The binder covered a surface of a DUF6968 domain-containing protein made up of an exposed strand, the strands beside it, a helix and nearby loops. All structures and effects described here were computed, not measured.

Target: MQDDEMPVEFPDFNDEDGPPLKAGVACERTYQVVIGGAPQPLYCQWLVPEPWGSSWLCRATITMANGQIRNLKTGGVDSAQALILALQRVAADLLDGDIPAYWFDEDDDLGLPYMDLVAEDVAARKARFEAK

Starting minibinder, 73 residues: MRSFLALADKNGMELQIRKNDGSVENIPVDLEKYDDNGVMIQFSGVDYDPDDPEDIEKVKEIAKKAIEEMLEL

Here is the predicted structure of the unmutated complex.
């Protein structure tokens, strides 16, 4: 019976052979919107934060299937805050849209962090869903 | 020391400020230029009293300048 000892050499999941990120893009996600009864993709990209004076800037884009692009910029005290703000700004824009975007399910929370002013809208959305 | 949020898009600019009672107030700010793009800045470590109208006018001017600078990027 083999004991459960791990291999002598165990691959490091963080080694340099992992797939490279696209240049300038820190992360991305595709949402869906229903237009005229058909789902259409909505592409989001957040760029690697960059220095901005004594602060940090994060750029993001929302690209619709028709090619329209909404450009977003956020600023924070460090790169993490700038990126978190960019995630929050995209969430606010998607929730404020006339046609709700969704990730996997039409009533999901988009998998993004929310600002305080958006949290009440998210809570109301979830409550309407759960009332059934 | 406090923080506050400034947001702007083609529809205008506002600050999001947490008052001393914990409530959040959105305060409109006149902006000299507008852009279709959305911008948002969190200001951290600012010494102001969110219930003092004179302090609010000071942070409006700070935020307006920073938002206008970001719009040029």
């Amino acid at each position: 019976m083999q004991d459960d000892e791990m291999p002598v050499e165990f691959p490091d999941f963080n080694d340099e052979d992992g797939p490279p990120l696209k240049a300038g893009v820190a992360c991305e996600r595709t949402y869906q919107v229903v237009i005229g009864g058909a789902p259409q993709p909505l592409y989001c990209q957040w760029l690697v934060p960059e220095p901005w004076g004594s602060s940090w800037l994060c750029r993001a884009t929302i690209t619709m299937a028709n090619g329209q692009i909404r450009n977003l910029k956020t600023g924070g005290v460090d790169s993490a805050q700038a990126l978190i703000l960019a995630l929050q700004r995209v969430a606010a824009d998607l929730l404020d849209g006339d046609i709700p975007a969704y990730w996997f399910d039409e009533d999901d929370d988009l998998g993004l962090p929310y600002m305080d002013l958006v949290a009440e809208d998210v809570a109301a959305r979830k409550a309407r869903f759960e009332a059934k | 020391m406090r923080s506050f949020l400034a947001l702007a898009d083609k529809n205008g600019m506002e600050l999001q400020i947490r008052k001393n009672d914990g409530s959040v107030e959105n305060i409109p700010v006149d902006l000299e230029k507008y852009d279709d793009n959305g911008v948002m800045i969190q200001f951290s470590g600012v010494d102001y009293d969110p219930d003092d109208p004179e302090d609010i006018e000071k942070v409006k001017e700070i935020a307006k300048k920073a938002i206008e600078e970001m719009l040029e990027l």

Binder residues G38 to Q42, mostly in its fourth strand, formed backbone hydrogen bonds with target N71, K73 and G75. The end of the binder's helix lay over target W52 and L57, while its second strand reached target D116 and L117.

## Candidate 1: A8L/D36N/M40Y/E69Q

Binder A8 grazed target R89, loop residue D36 bonded through its backbone to target R70, and helical E69 rested on target W52. Binder M40 lay against target T74, L85, R89 and M115. The binder bearing these substitutions was predicted to stick far worse than the start. No reliable binding pose emerged, so no single substitution could be blamed.

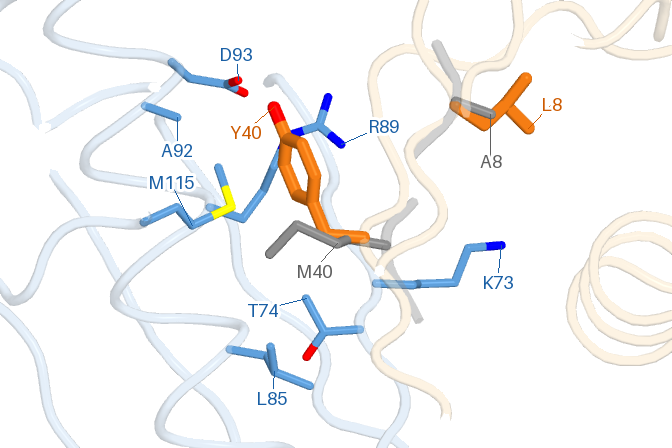
M40Y and A8L laid onto the earlier pose near target L85, R89 and M115, with old side chains gray, new ones orange and target residues blue. These views use one predicted model apiece and draw its polar contacts as dashes; the text follows the consensus of the predictions, so the two can differ.

## Candidate 2: L73Y

The binder's last residue, L73, touched target W52 and L57. Replacing it with tyrosine strengthened the predicted interaction, and this candidate became the running best. Y73 kept both contacts, reached target R59 and hydrogen-bonded to target E50, although binder E69 left target W52. A ring tipped with a hydroxyl probably suited this hydrophobic patch with its charged rim.

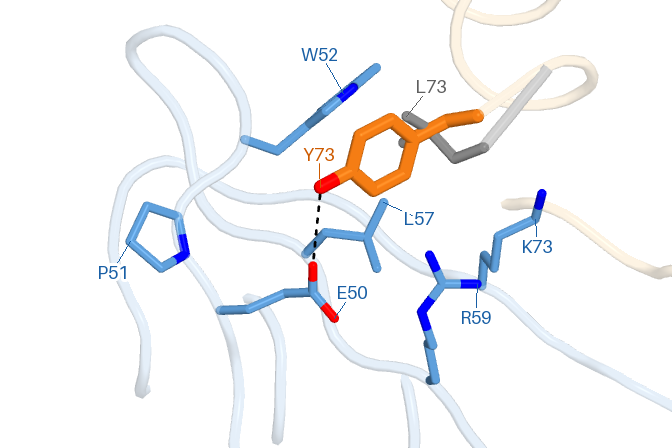
L73Y beside target E50, W52, L57 and R59.

## Candidate 3: A8L/G38M/M40Y

Binder A8 and M40 both adjoined target R89, and loop residue G38 paired with the backbone of target N71 and K73. The substitutions sharply lowered predicted affinity. The binder could not be placed with confidence. A8L and M40Y had now failed together twice, which cast suspicion on them without separating them.

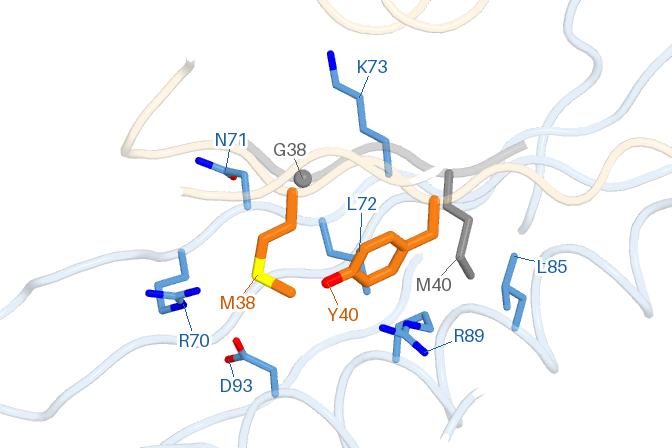
M40Y and G38M near target N71, K73, L85 and R89.

## Candidate 4: R18Q/G38A/Q42T

In the binder's second strand, R18 formed a salt bridge with target D116. Binder G38 and Q42 paired with the target strand, the latter also touching target Q81 and L85. With the running best as the baseline, computed affinity fell steeply. A38 and T42 preserved those contacts and A38 added target L72, but Q18 made no lasting contact, and binder Y73 lost its backbone bond to target K73. The missing salt bridge was a plausible cause.

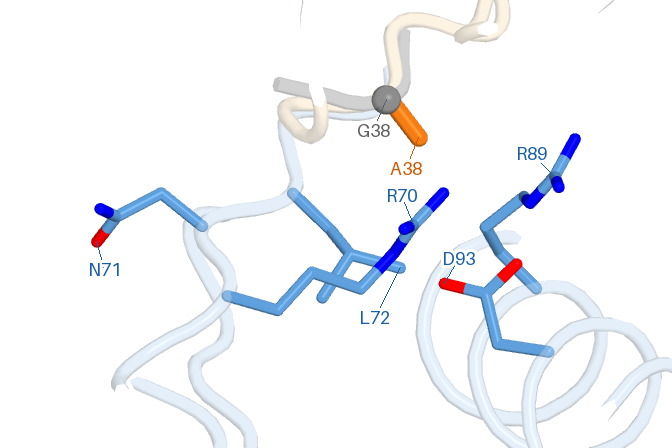
G38A near target N71, L72 and R89.

## Candidate 5: L7Q/Q16S/G38D

Binder L7, in the first strand, brushed target R89; Q16, in the second, touched target L117; and G38 began the backbone pairing. The predicted verdict was destabilizing for binding. Q7 hydrogen-bonded to target R89, and D38 formed salt bridges with target R70 and R89. However, D38 also approached the like charge of target D93, S16 let go of target L117, and binder D36, V39 and M40 lost contacts. These costs may have outweighed the gains.

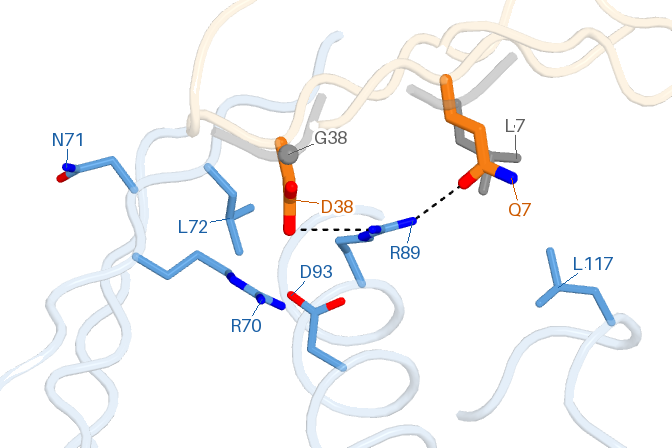
G38D and L7Q near target R70, R89 and D93.

## Candidate 6: V24H/N37D/I41R/M70L

Binder V24, in the third strand, had no stable contact, while loop residue N37 touched target N71. Binder I41 met target W52 and G75, and helical M70 met target W52, L57, K73 and T74. One would expect this variant to bind more tightly than the running best, which it replaced.

R41 lay along target G75 to V77 and hydrogen-bonded to target S55 and the S54 backbone, a plausible use of its long stem and polar tip. D37 bonded to target N71 and R89, L70 packed only against target L57, and H24 grazed target D116. Binder E69 gained contacts with target W52 and G53, while binder D9 lost its salt bridge to target R89. The credit could not be divided.

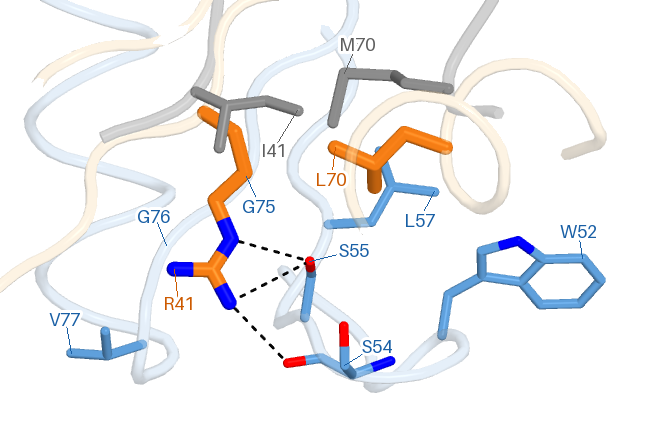
M70L and I41R near target S54, S55, L57 and G75.

## Candidate 7: D37H

Binder D37 leaned on target R70 and bonded to target N71 and R89. With histidine there, the binder was predicted to stick far worse than the running best. No dependable pose was found. A short, negative side chain may have suited the two target arginines, although neutral asparagine had served in earlier designs.

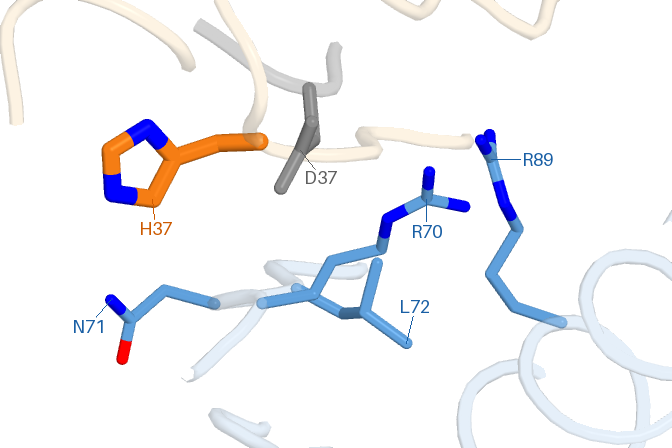
D37H near target R70, N71 and R89.

## Candidate 8: N26I/D37E/M40I/R41I

Binder N26, in the third strand, had no regular partner, whereas D37, M40 and R41 ran along the target from R70 to V77. Together the substitutions greatly weakened the modelled interaction. With no trustworthy pose and three interface residues changed at once, the cause remained open.

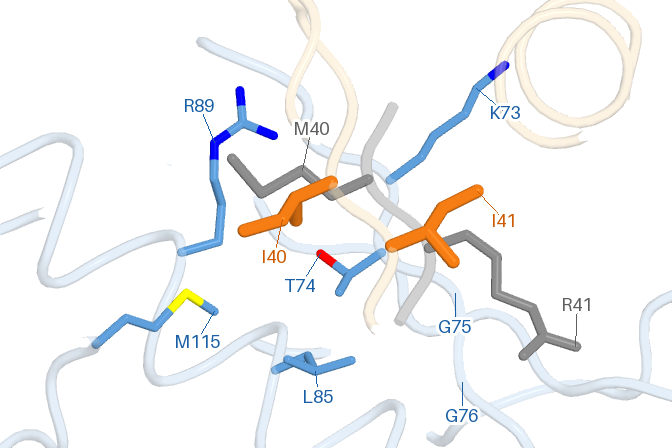
M40I and R41I near target G75, L85 and R89.

## Candidate 9: E14F/Q16I/S44P

In the binder's second strand, E14 made no sustained contact and Q16 touched target L117. Loop residue S44 hydrogen-bonded to target Q81. These substitutions raised predicted affinity and were all carried forward. P44 settled against target V77 and Q81, I16 stayed on target L117, and F14 remained unengaged. Binder D36 also gained a salt bridge with target K73. Matching nonpolar side chains to the target's valine and leucine may have helped, but neither change was tested alone.

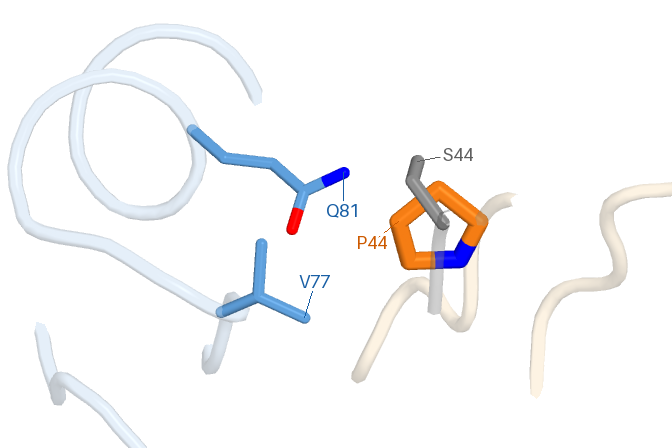
S44P beside target V77 and Q81.

## Candidate 10: H24S/V39D/M40Q/A66F

Binder H24 skimmed target D116 and L117, and helical A66 skimmed target S54 and S55. Binder V39 lay on target K73, and M40 on target L85, R89 and M115. Relative to the running best, computed affinity dropped heavily. No convincing pose remained, perhaps because two nonpolar residues of the pairing strand had become polar.

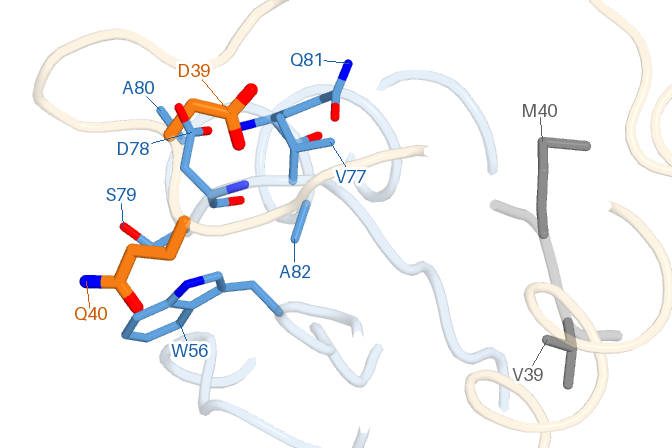
M40Q and V39D laid onto the earlier pose, with target W56 and V77 to A82.

## Candidate 11: G38V

Binder G38 paired with the backbone of target K73. The predicted verdict on valine was roughly neutral for binding, and glycine was kept. V38 preserved the pairing and touched target L72 and R89, but binder D37 and M40 lost packing with target N71 and M115, respectively. Gains and losses apparently balanced.

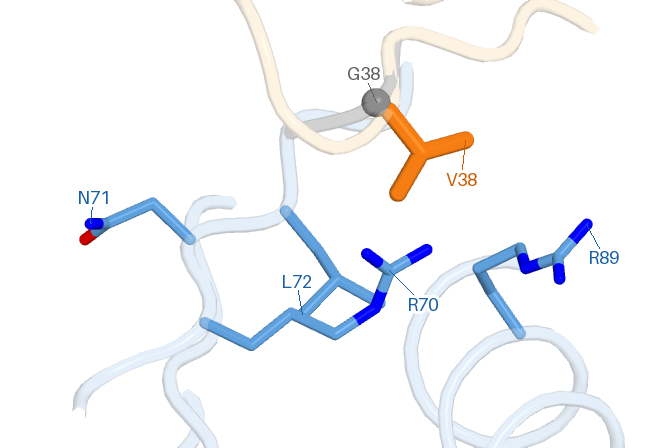
G38V beside target L72 and R89.

## Candidate 12: R18V/M40Q/P44E/E72M

Binder R18 bridged to target D116, M40 lay against target L85, R89 and M115, P44 covered target V77 and Q81, and helical E72 grazed target W52. One would expect this variant to bind far more weakly than the running best. Q40 kept the strand pairing and added hydrogen bonds but lost target M115. E44 bonded to target Q81, while V18 and M72 made no lasting contact. New polar bonds seemingly failed to repay the loss of the R18 salt bridge and the methionine's packing.

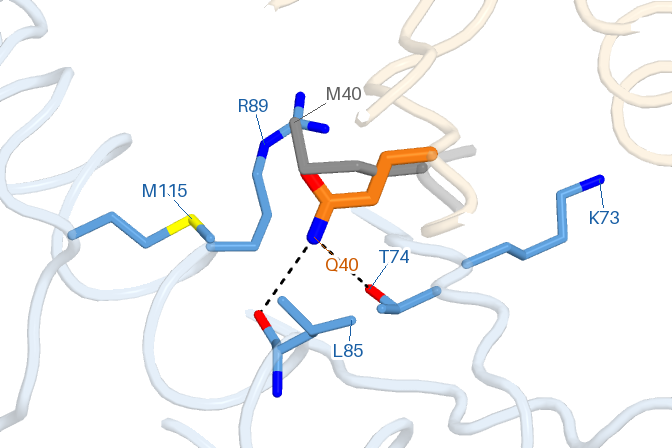
M40Q among target T74, L85, R89 and M115.

## Candidate 13: L5Q/R18Y/R41Y/L71V

Binder L5, in the first strand, brushed target L85, M115 and L117. Binder R18 engaged target D116, R41 bonded to target S54 and S55, and the backbone of helical L71 bonded to target K73. The binder bearing these substitutions was predicted to stick far worse than the running best. Y18 offered target D116 only a hydrogen bond. Y41 reached target W52 and kept S55 but lost S54 and G76, while Q5 and V71 changed little. Losing the arginines probably mattered, as may the contacts shed by binder P44 and E69.

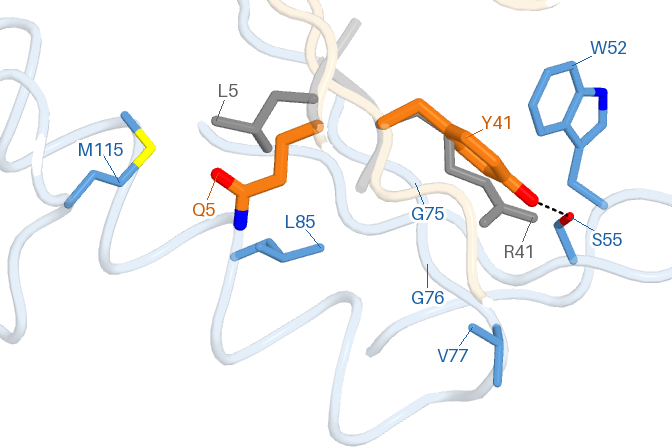
R41Y and L5Q near target W52, S55, G75 and L85.

## Candidate 14: I16W/D37Q/M40E/Y73K

Binder I16 touched target L117, D37 met target R70 and N71, M40 rested on the target helix, and Y73 covered the patch around target W52. The combination severely weakened the predicted interaction. The pose was too uncertain to interpret, though placing charges at two largely nonpolar contacts was a likely liability.

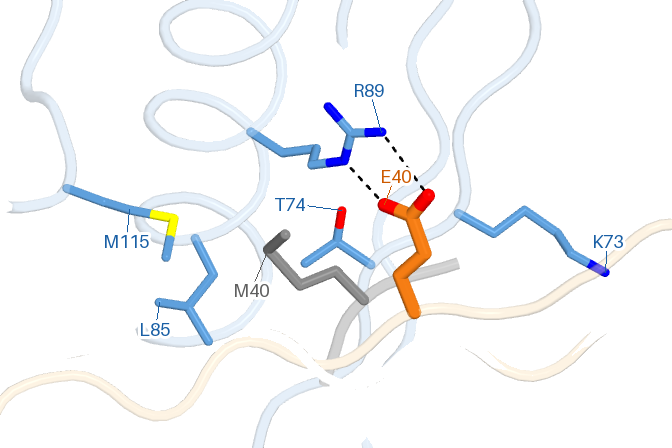
M40E near target L85, R89 and M115.

## Candidate 15: G38Q

Binder G38 held target K73 through its backbone alone. Glutamine here lowered predicted affinity by a wide margin. Q38 kept that pairing and hydrogen-bonded to target R89, but binder D36 lost its salt bridge to target K73 and binder D37 left target R70. Since valine had been tolerated, the longer side chain may have disturbed the loop.

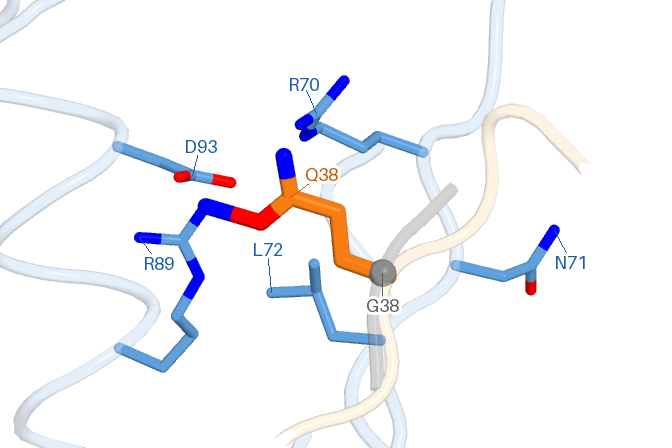
G38Q near target R70, R89 and D93.

## Candidate 16: A66F

Binder A66 lightly touched target S54 and S55 from the helix. Against the running best, A66F lowered computed affinity. F66 packed against target S54 and contacts appeared elsewhere, but binder L71 lost its backbone bond to target K73. The bulky ring may have nudged the helix, though the contacts did not settle the matter.

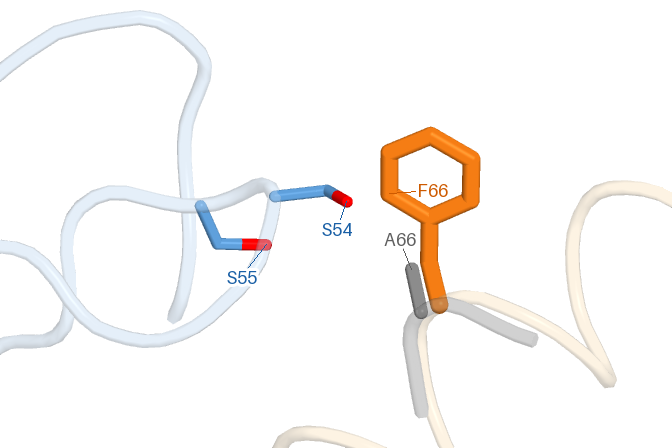
A66F beside target S54 and S55.

## The resulting design and its interface

The best design was candidate 9, which carried E14F/Q16I/V24H/N37D/I41R/S44P/M70L/L73Y. It had a confidently modelled interface and was predicted to bind far better than the start.

Final sequence: MRSFLALADKNGMFLIIRKNDGSHENIPVDLEKYDDDGVMRQFPGVDYDPDDPEDIEKVKEIAKKAIEELLEY

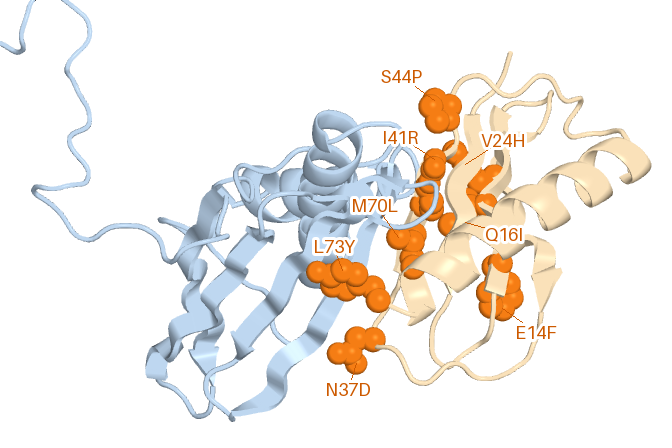
The final complex, with the target pale blue, the binder pale orange and side chains differing from the start as orange spheres.

The predictions favored a binder whose positions 38 to 42 paired with the backbone of target K73 and G75, with methionine at 40 against target L85, R89 and M115. The clearest single gain was tyrosine at binder position 73, over target E50, W52, L57 and R59. Also favored were aspartate at 37 beside target R70 and, on evidence from combined substitutions, arginine at 18 for target D116, arginine at 41 for target S54 and S55, and nonpolar residues at 16 and 44 for target L117 and V77.

The predictions disfavored histidine at binder position 37, phenylalanine at 66, and glutamine at 38, where glycine or valine served. Every candidate that replaced binder M40 or R18 fared far worse, although each carried other substitutions too. An added hydrogen bond was generally a poor trade when neighboring contacts were lost with it.